# Side-chain swaps in a minibinder against a plant transposase-like protein

The target is a Transposase Tnp1/En/Spm-like domain-containing protein from Brassicaceae.

Target sequence: MSESTSTSSQHKSTPYQHVKEDKKCKLLDISGENRVVAEGRWSSNNPEQLVHFVPLGHNAVRVWVDVVKVNDTAVWKPTSAIEGMEDAIGTTIAWPEDKVVIF

Starting binder: NMELEKLKRELRELFGNSPGSQKLFREIIKFIKIFGKQVVKQGVSEEERKDARRTLIRMFKKEQKGASSEKVQEVADVIDKLMDAAVEAVLQ

Folding the sequences together gives this model.
């Protein structure tokens, strides 16, 4: 059972092997219109899950942002790492649960 | 944890002594410790680890806009080691 060769990350005692099912989603404008402002992947709705080191909280979804469609969209919960939506590309943000549409 | 403290000193030496740099150093260390606890408590995927690493490097680059690519790489390497050491420290 030595399948974990010296090239495997398991040899370095890594606990990072959780496989997640990522559902594609659209992020709707939080200002009241049902306009799609970004697309990404649904990641978690656990209130204790961290998003850039801050708990997600209730009524929120952590999403991976893949594409921003409206560049001047305000980030719902800015952090020191994410101040605008352009910072969010390729990383996670929190978004209101009722503004995330799975497809 | 001896390795964690060694790496914290290595990272500190790469930062300047300005108030902004000192504040950023403390914040990065705080986040690395939070990351270590998160990994142990609920697990973290490789994508999530890469995201955390990239976030910390971005924070450094925003504070240290004049840093050379060599300096950024040195910081990134120590951050990688710190992230792993933080997980190990929690397991102890």
């Amino acid at each position: 059972m030595s399948e974990s060769t010296s090239t495997s990350s398991q040899h370095k005692s890594t606990p990072y092997q959780h496989v997640k099912e990522d559902k594609k989603c659209k992020l709707l404008d939080i200002s009241g219109e049902n306009r799609v402002v970004a697309e990404g992947r649904w990641s978690s709705n656990n209130p204790e899950q961290l998003v850039h080191f801050v708990p997600l909280g209730h009524n929120a979804v952590r999403v991976w942002v893949d594409v921003v469609k409206v560049n001047d969209t305000a980030v719902w919960k800015p952090t020191s790492a994410i101040e605008g939506m352009e910072d969010a590309i390729g990383t996670t943000i929190a978004w209101p649960e009722d503004k995330v549409v799975i497809f | 944890n001896m390795e964690l403290e060694k790496l914290k000193r290595e990272l500190r030496e790469l930062f300047g002594n300005s108030p902004g740099s000192q504040k950023l150093f403390r914040e990065i260390i705080k986040f690395i410790k939070i990351f270590g606890k998160q990994v142990v408590k609920q697990g973290v995927s490789e994508e999530e680890r890469k995201d955390a690493r990239r976030t910390l490097i971005r924070m450094f680059k925003k504070e240290q806009k004049g840093a050379s690519s060599e300096k950024v790489q040195e910081v990134a390497d120590v951050i990688d080691k710190l992230m792993d050491a933080a997980v190990e420290a929690v397991l102890q």

All structures and binding effects here are computed rather than measured, so they may be mistaken.

## 1. I34M/R49L

Binder I34, on helix 2, just grazes target L50 and F53, while R49, on helix 3, has no lasting contact. Predicted binding is flat against the starting design, which remains the incumbent. M34 packs against target L50 and L49 reaches target Y16, but these hydrophobic contacts bring no evident gain.

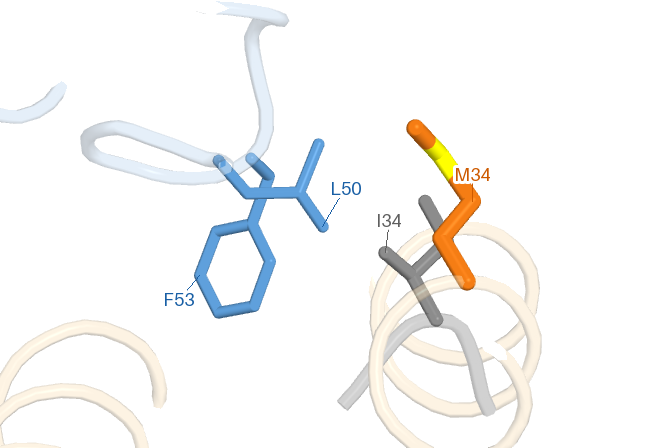
I34M near target L50 and F53, with the old side chain gray, the new one orange and target residues blue. Each close-up shows one of several predicted models, with close polar atoms joined by dashes; the text follows the consensus of the predictions, so the two can differ.

## 2. Q38Y/E47R

Binder Q38, on helix 2, rests on target L50. E47, on helix 3, lies against target W64 and forms a salt bridge with target R41. Once both swaps are made, the binder is predicted to grip far more tightly, and this mutant becomes the incumbent.

Y38 packs on target Q49 and L50 and hydrogen-bonds to Q49. R47 keeps W64 and pairs with target D22, despite the like charge of R41 nearby. The pose shifts, settling binder I34 onto target L50 and binder F35 onto target F53. A broad ring and a new charge partner could both help, and their shares cannot be separated.

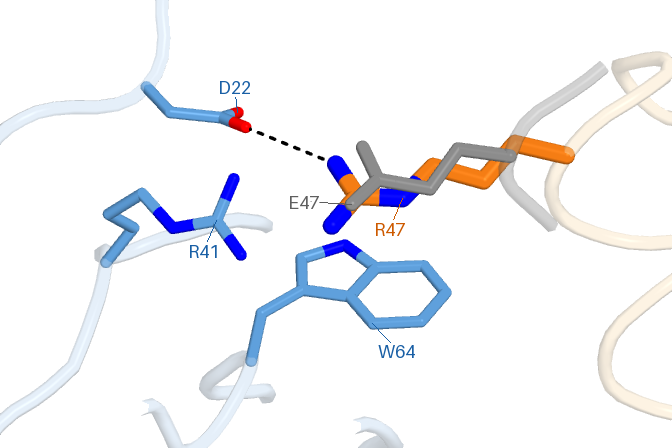
E47R with target D22, R41 and W64.

## 3. Y38E/R47L

Binder Y38 engages target Q49 and L50, and R47 engages target D22 and W64. In predicted binding, the advantage goes to the incumbent by a wide margin. E38 retains the Q49 hydrogen bond and the L50 contact but no longer packs on Q49, while L47 keeps only W64. Binder F35 also leaves target F53. Losing the ring, the salt bridge or both probably accounts for the drop.

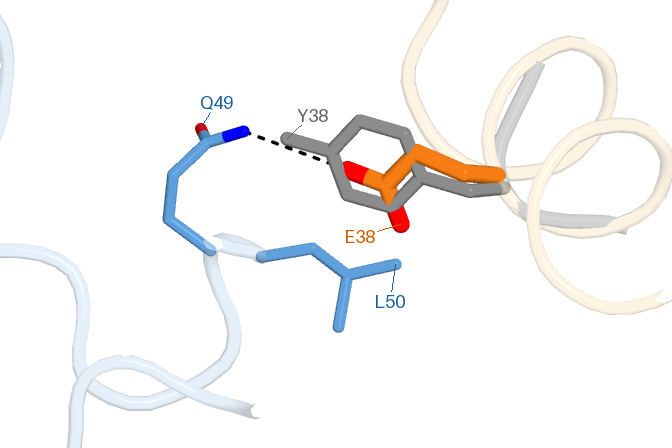
Y38E beside target Q49 and L50, with the old binder laid onto the new pose.

## 4. Q42A/R47Y

Binder Q42, on helix 2, only brushes target N46 and E48, whereas R47 holds target D22 and W64. The swaps would seem to leave predicted affinity lower, so the incumbent stays. A42 has no steady partner, and Y47 packs on W64 without pairing with D22. The pose moves, and binder I34 loses target L50. As with leucine, covering W64 appears insufficient without the positive charge.

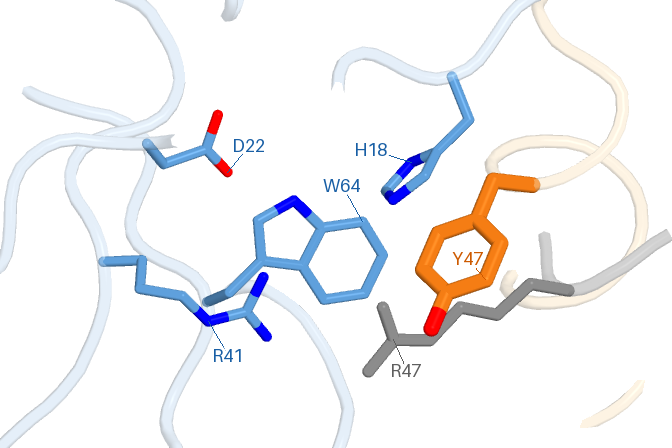
R47Y among target H18, D22, R41 and W64.

## 5. D51Y/R54F

On helix 3, binder D51 packs against target W64 and T91 and hydrogen-bonds to T91, while R54 bonds to the backbone of target G90. What this mutant does to predicted binding is reduce it sharply. Y51 keeps only W64, F54 finds no stable contact, and the salt bridges to target D22 and E83 disappear. The two rings seem to be poor substitutes for polar groups that fit this strand surface.

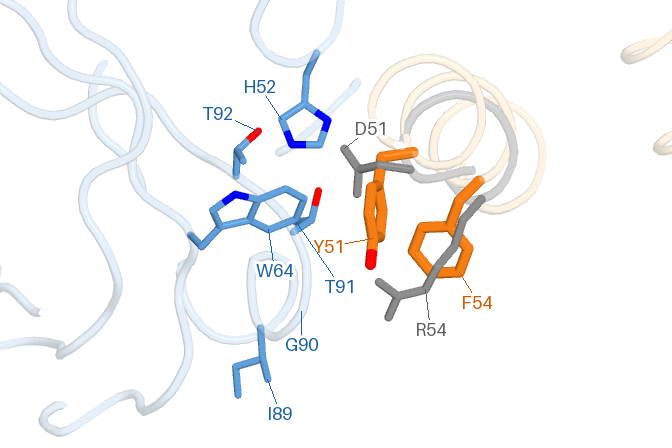
D51Y/R54F near target H52, W64, G90, T91 and T92.

## 6. D51E/R54N

The same binder residues change: D51, on target W64 and T91, and R54, bonded to target G90. In modelled binding, the mutant is on par with the incumbent, which is kept. The longer E51 retains the T91 bond, packs on target H52 and T92 as well, and bonds to the side chain and backbone of T92. N54 loses G90. Either that bond matters little, or the glutamate's added contacts offset its loss.

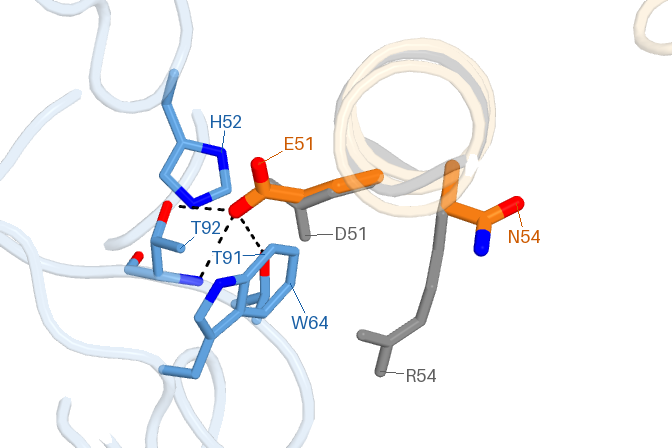
D51E/R54N with target H52, W64, T91 and T92, the old binder laid onto the new pose.

## 7. I34W

Binder I34 packs against target L50. With tryptophan there, predicted binding is far down on the incumbent. No reliable pose emerges, so there are no new contacts to read. A plausible explanation is that the indole is too bulky for a space that accommodates isoleucine or methionine.

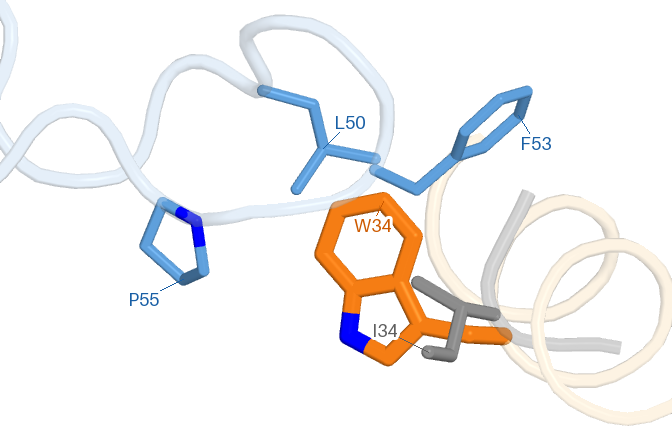
I34W near target L50, F53 and P55, with the mutant laid onto the earlier pose.

## 8. I34D

Binder I34, the partner of target L50, now becomes aspartate. The binder is expected to grip much more loosely than the incumbent does. D34 makes no steady contact, and binder F35 and A52 both come away from target F53. A short, charged side chain probably suits this greasy patch badly. Together, the swaps at 34 point to a medium-sized hydrophobic residue.

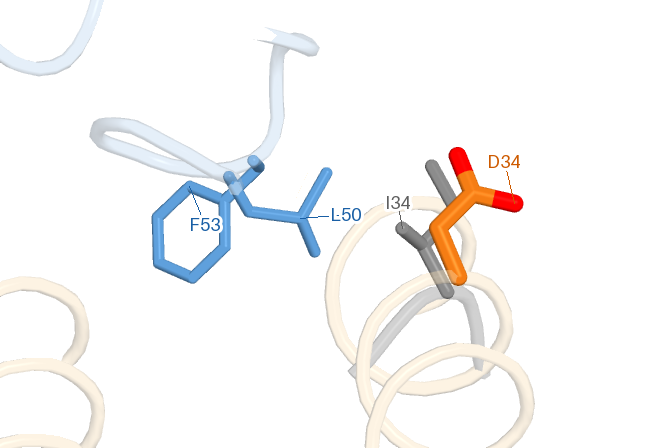
I34D beside target L50 and F53.

## 9. F31S

Binder F31, on helix 2, packs against target F53. The predicted advantage goes to the mutant, which becomes the incumbent. S31 still touches F53, and binder R58 moves its hydrogen bond from the backbone of target A81 to that of D87. This single swap earns the credit, though the contacts do not really explain the gain. Removing the ring may ease crowding around F53.

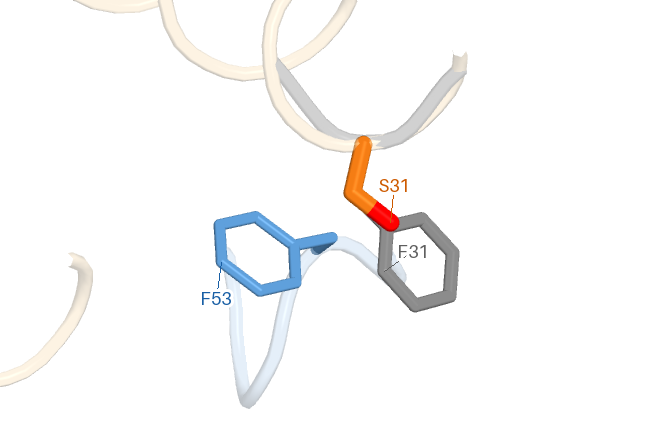
F31S next to target F53, with the old binder laid onto the new pose.

## 10. E27Q/Y38L

On helix 2, binder E27 hydrogen-bonds to target S80, and Y38 bonds to target Q49 while packing on L50. These swaps appear to leave computed affinity much lower than the incumbent's. Q27 preserves the S80 bond, but L38 keeps only L50. Binder F35 loses target F53, and binder M59 loses target A81. Suspicion falls mainly on leucine, which cannot hydrogen-bond to Q49, although the charge lost at 27 may count too.

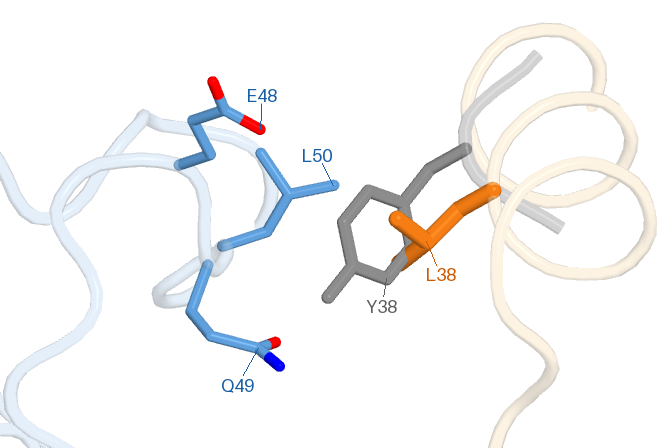
Y38L with target E48, Q49 and L50.

## 11. S45T/T55I

Binder S45 sits in a loop with no regular target contact. T55, on helix 3, hydrogen-bonds to target H52 and packs on H52 and F53. The mutant improves predicted binding and takes over as the incumbent.

T45 remains off the interface. I55 gives up the hydrogen bond but extends its packing to target I82. Binder D51 now bonds to H52 and binder I34 gains F53, while a few contacts elsewhere lapse, including the bond to target S80. Better filling of a hydrophobic site by I55 is the likely reason, though it is not tested alone.

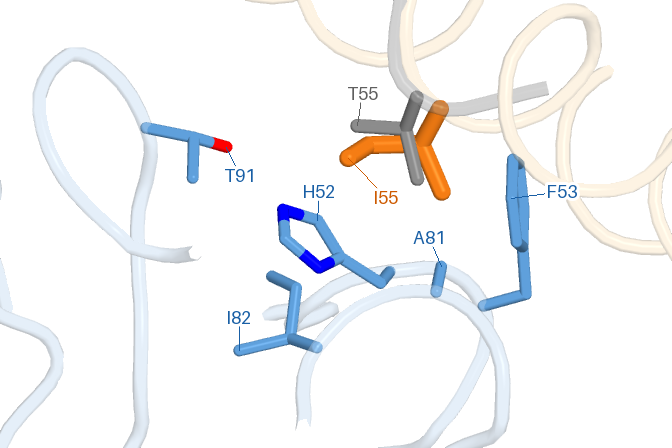
T55I among target H52, F53, A81, I82 and T91.

## 12. Y38N/D51Y

Binder Y38 covers target Q49 and L50, while D51 bonds to target H52 and T91 and packs on W64. In predicted binding, the mutant is far inferior to the incumbent.

The pose shifts. N38 keeps L50 but trades Q49 for the backbone of target E48. Y51 packs on target R62, W64 and T92 and bonds to T92 and the backbones of L50 and H52. Meanwhile, binder R47, R54 and R58 lose their holds on target W64, G90 and A81, respectively. New contacts are apparently worth little when they displace established ones.

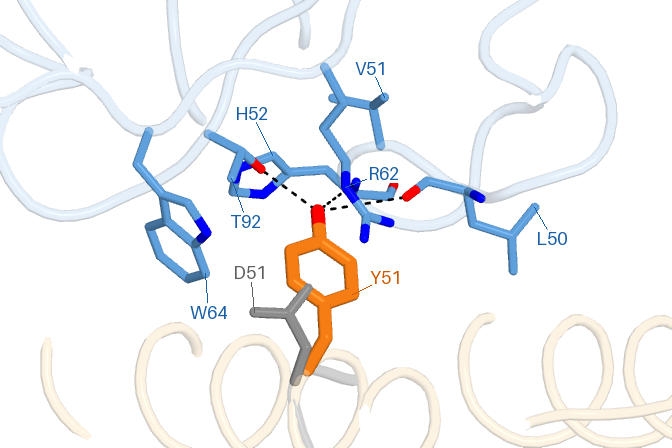
D51Y near target L50, H52, R62, W64 and T92, with the old binder laid onto the new pose.

## 13. E48R/L56F

On helix 3, binder E48 forms a salt bridge with target R62, and L56 packs on target F53. Computed binding is steeply down against the incumbent, and the model cannot place the mutant with confidence. Arginine would face a like charge at R62, and phenylalanine might crowd F53. Either could be responsible.

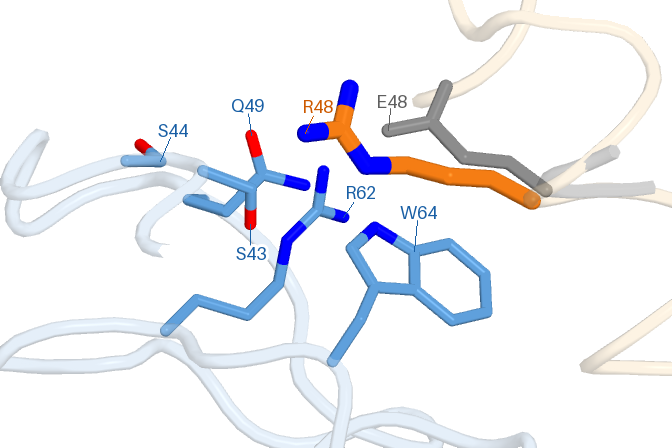
E48R near target Q49, R62 and W64, with the mutant laid onto the earlier pose.

## 14. S31V/E48Y

Binder S31 touches target F53, and binder E48 pairs with target R62. With these swaps, the predicted grip is far looser than the incumbent's. Again no dependable pose is found. Removal of the acid at 48 is shared with the previous mutant, which suggests that the R62 salt bridge matters, but valine at 31 cannot be cleared.

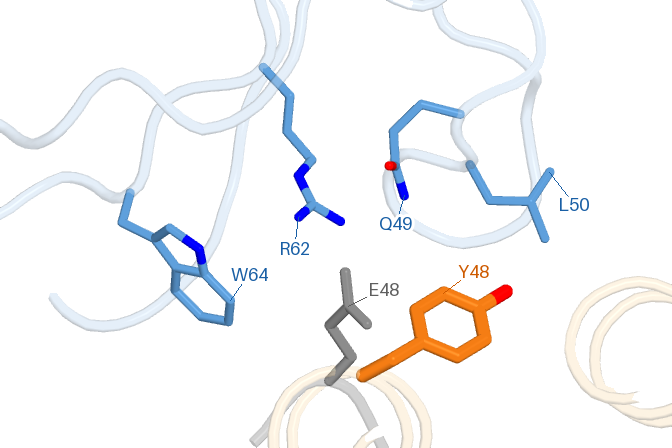
E48Y near target Q49, L50, R62 and W64, with the mutant laid onto the earlier pose.

## 15. I55F/L56M

Binder I55 packs on target H52, F53 and I82, and L56 on F53. The modelled comparison favors the incumbent. F55 keeps those partners and adds target A81, and M56 stays on F53. However, the pose shifts, breaking the bond from binder D51 to target H52 and the salt bridge from binder K62 to target D87. The larger ring may overfill the site, though methionine could contribute.

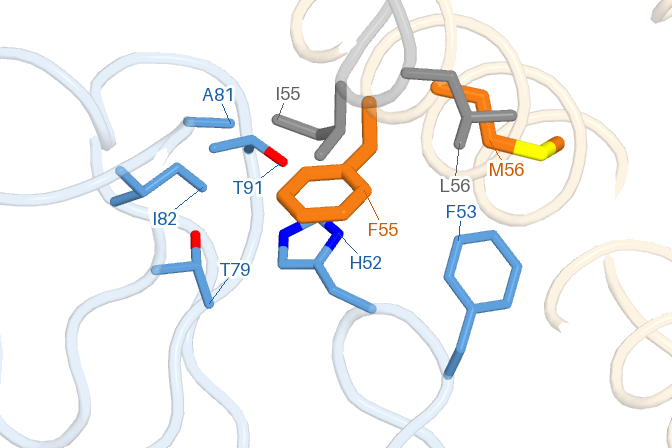
I55F/L56M with target H52, F53, A81 and I82.

## 16. D51E/M59T

Binder D51 bonds to target H52 and T91, while M59, on helix 3, barely reaches target A81. Predicted affinity comes out lower than the incumbent's. E51 keeps H52 but moves its other hydrogen bonding from T91 to target T92. T59 only skims target S80 and A81, and binder R58 loses its A81 bond. Glutamate was tolerated in mutant 6, so the cost may come from T59 or from a poorer fit of E51 in this incumbent.

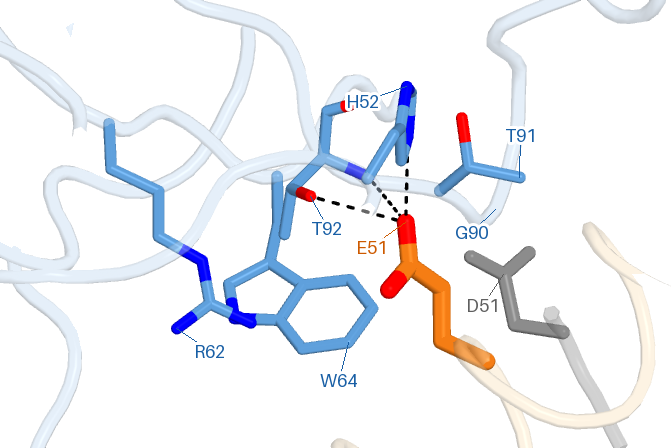
D51E among target H52, W64, T91 and T92.

## 17. Y38L/R54K

Binder Y38 bonds to target Q49 and packs on Q49 and L50, and R54 bonds to the backbone of target G90. The swaps greatly reduce predicted binding relative to the incumbent. K54 preserves the G90 bond, whereas L38 abandons Q49. This echoes mutant 10 with a different accompanying swap, strengthening the inference that tyrosine matters at 38.

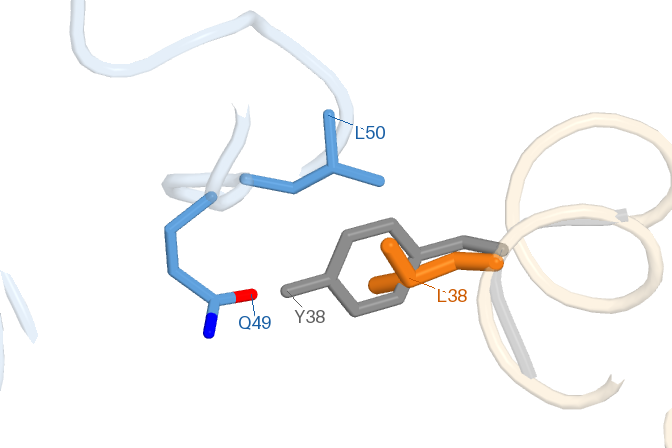
Y38L beside target Q49 and L50, with the old binder laid onto the new pose.

## 18. Q42E

Binder Q42 hydrogen-bonds to target E48. With glutamate there, the binder is predicted to be on par with the incumbent, which stays. E42 loses the bond and sits near a like charge, at no clear cost. The position is probably exposed enough for water to soften the repulsion.

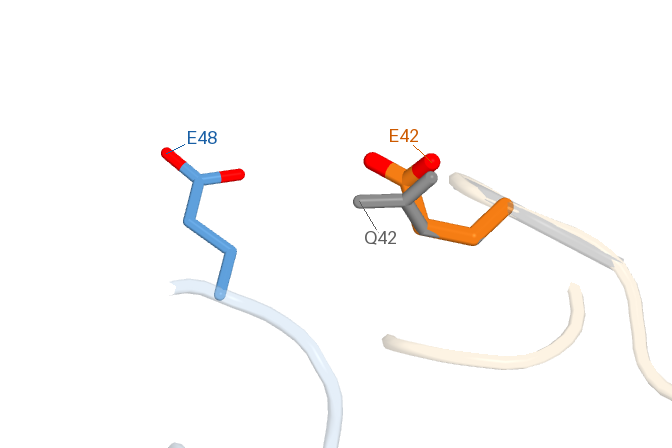
Q42E next to target E48, with the old binder laid onto the new pose.

## 19. D51N/L56S

Binder D51 bonds to target H52 and T91 and packs on W64, while L56 rests on target F53. Predicted binding falls far below the incumbent's, and no trustworthy pose results. Asparagine removes the charge at 51, and serine removes hydrophobic cover from F53. Both are plausible causes.

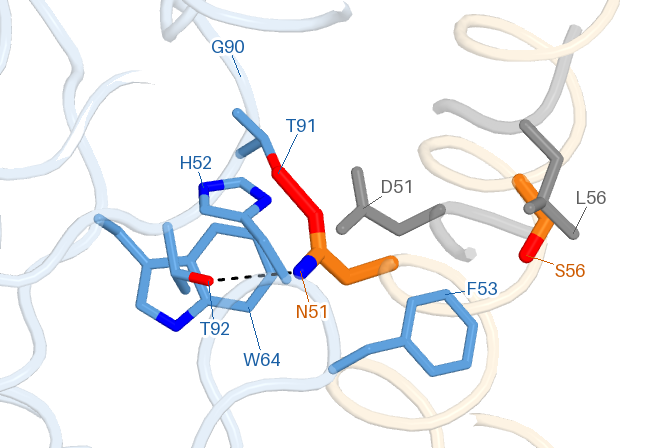
D51N/L56S with target H52, F53, W64 and T91.

## What the target wants

The best design is mutant 11, which carries F31S/Q38Y/S45T/E47R/T55I. It has a confidently modelled interface and is predicted to bind far better than the starting design.

Final binder: NMELEKLKRELRELFGNSPGSQKLFREIIKSIKIFGKYVVKQGVTERERKDARRILIRMFKKEQKGASSEKVQEVADVIDKLMDAAVEAVLQ

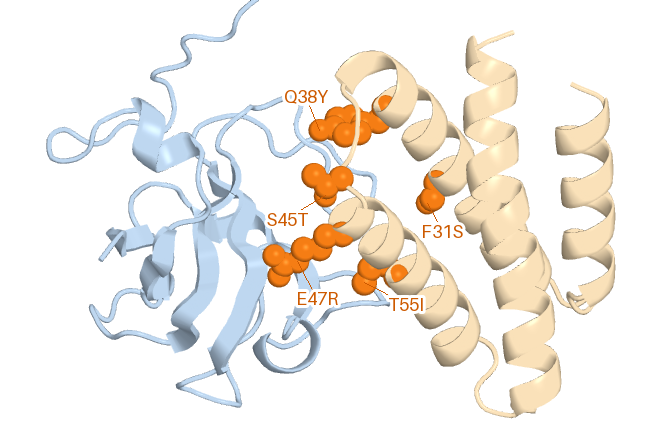
The final complex, with the target pale blue, the binder pale orange and side chains that differ from the start as orange spheres.

The predictions favor a closely fitted hydrophobic center around target L50, H52, F53 and I82, supplied by binder I34, F35, A52, I55 and L56. Medium-sized aliphatic side chains suit 34 and 55, and serine does better than phenylalanine at 31. At binder 38 they favor tyrosine, which both covers target L50 and hydrogen-bonds to Q49.

Around that center, they favor arginine at binder 47 for target D22 and W64, an acid at 48 for target R62, and an acid at 51, preferably aspartate, for target H52 and T91. Binder R54, R58 and K62 add backbone bonds and a salt bridge to target D87, while binder 42 seems forgiving.

The changes to avoid, on these predictions, are tryptophan or aspartate at binder 34, tyrosine at 51, extra bulk at 55, and replacement of Y38, R47, E48 or L56. Apart from position 34, these warnings rest on paired swaps and are less certain. Throughout, preserving the fit of the whole interface appears to matter more than adding contacts at one position.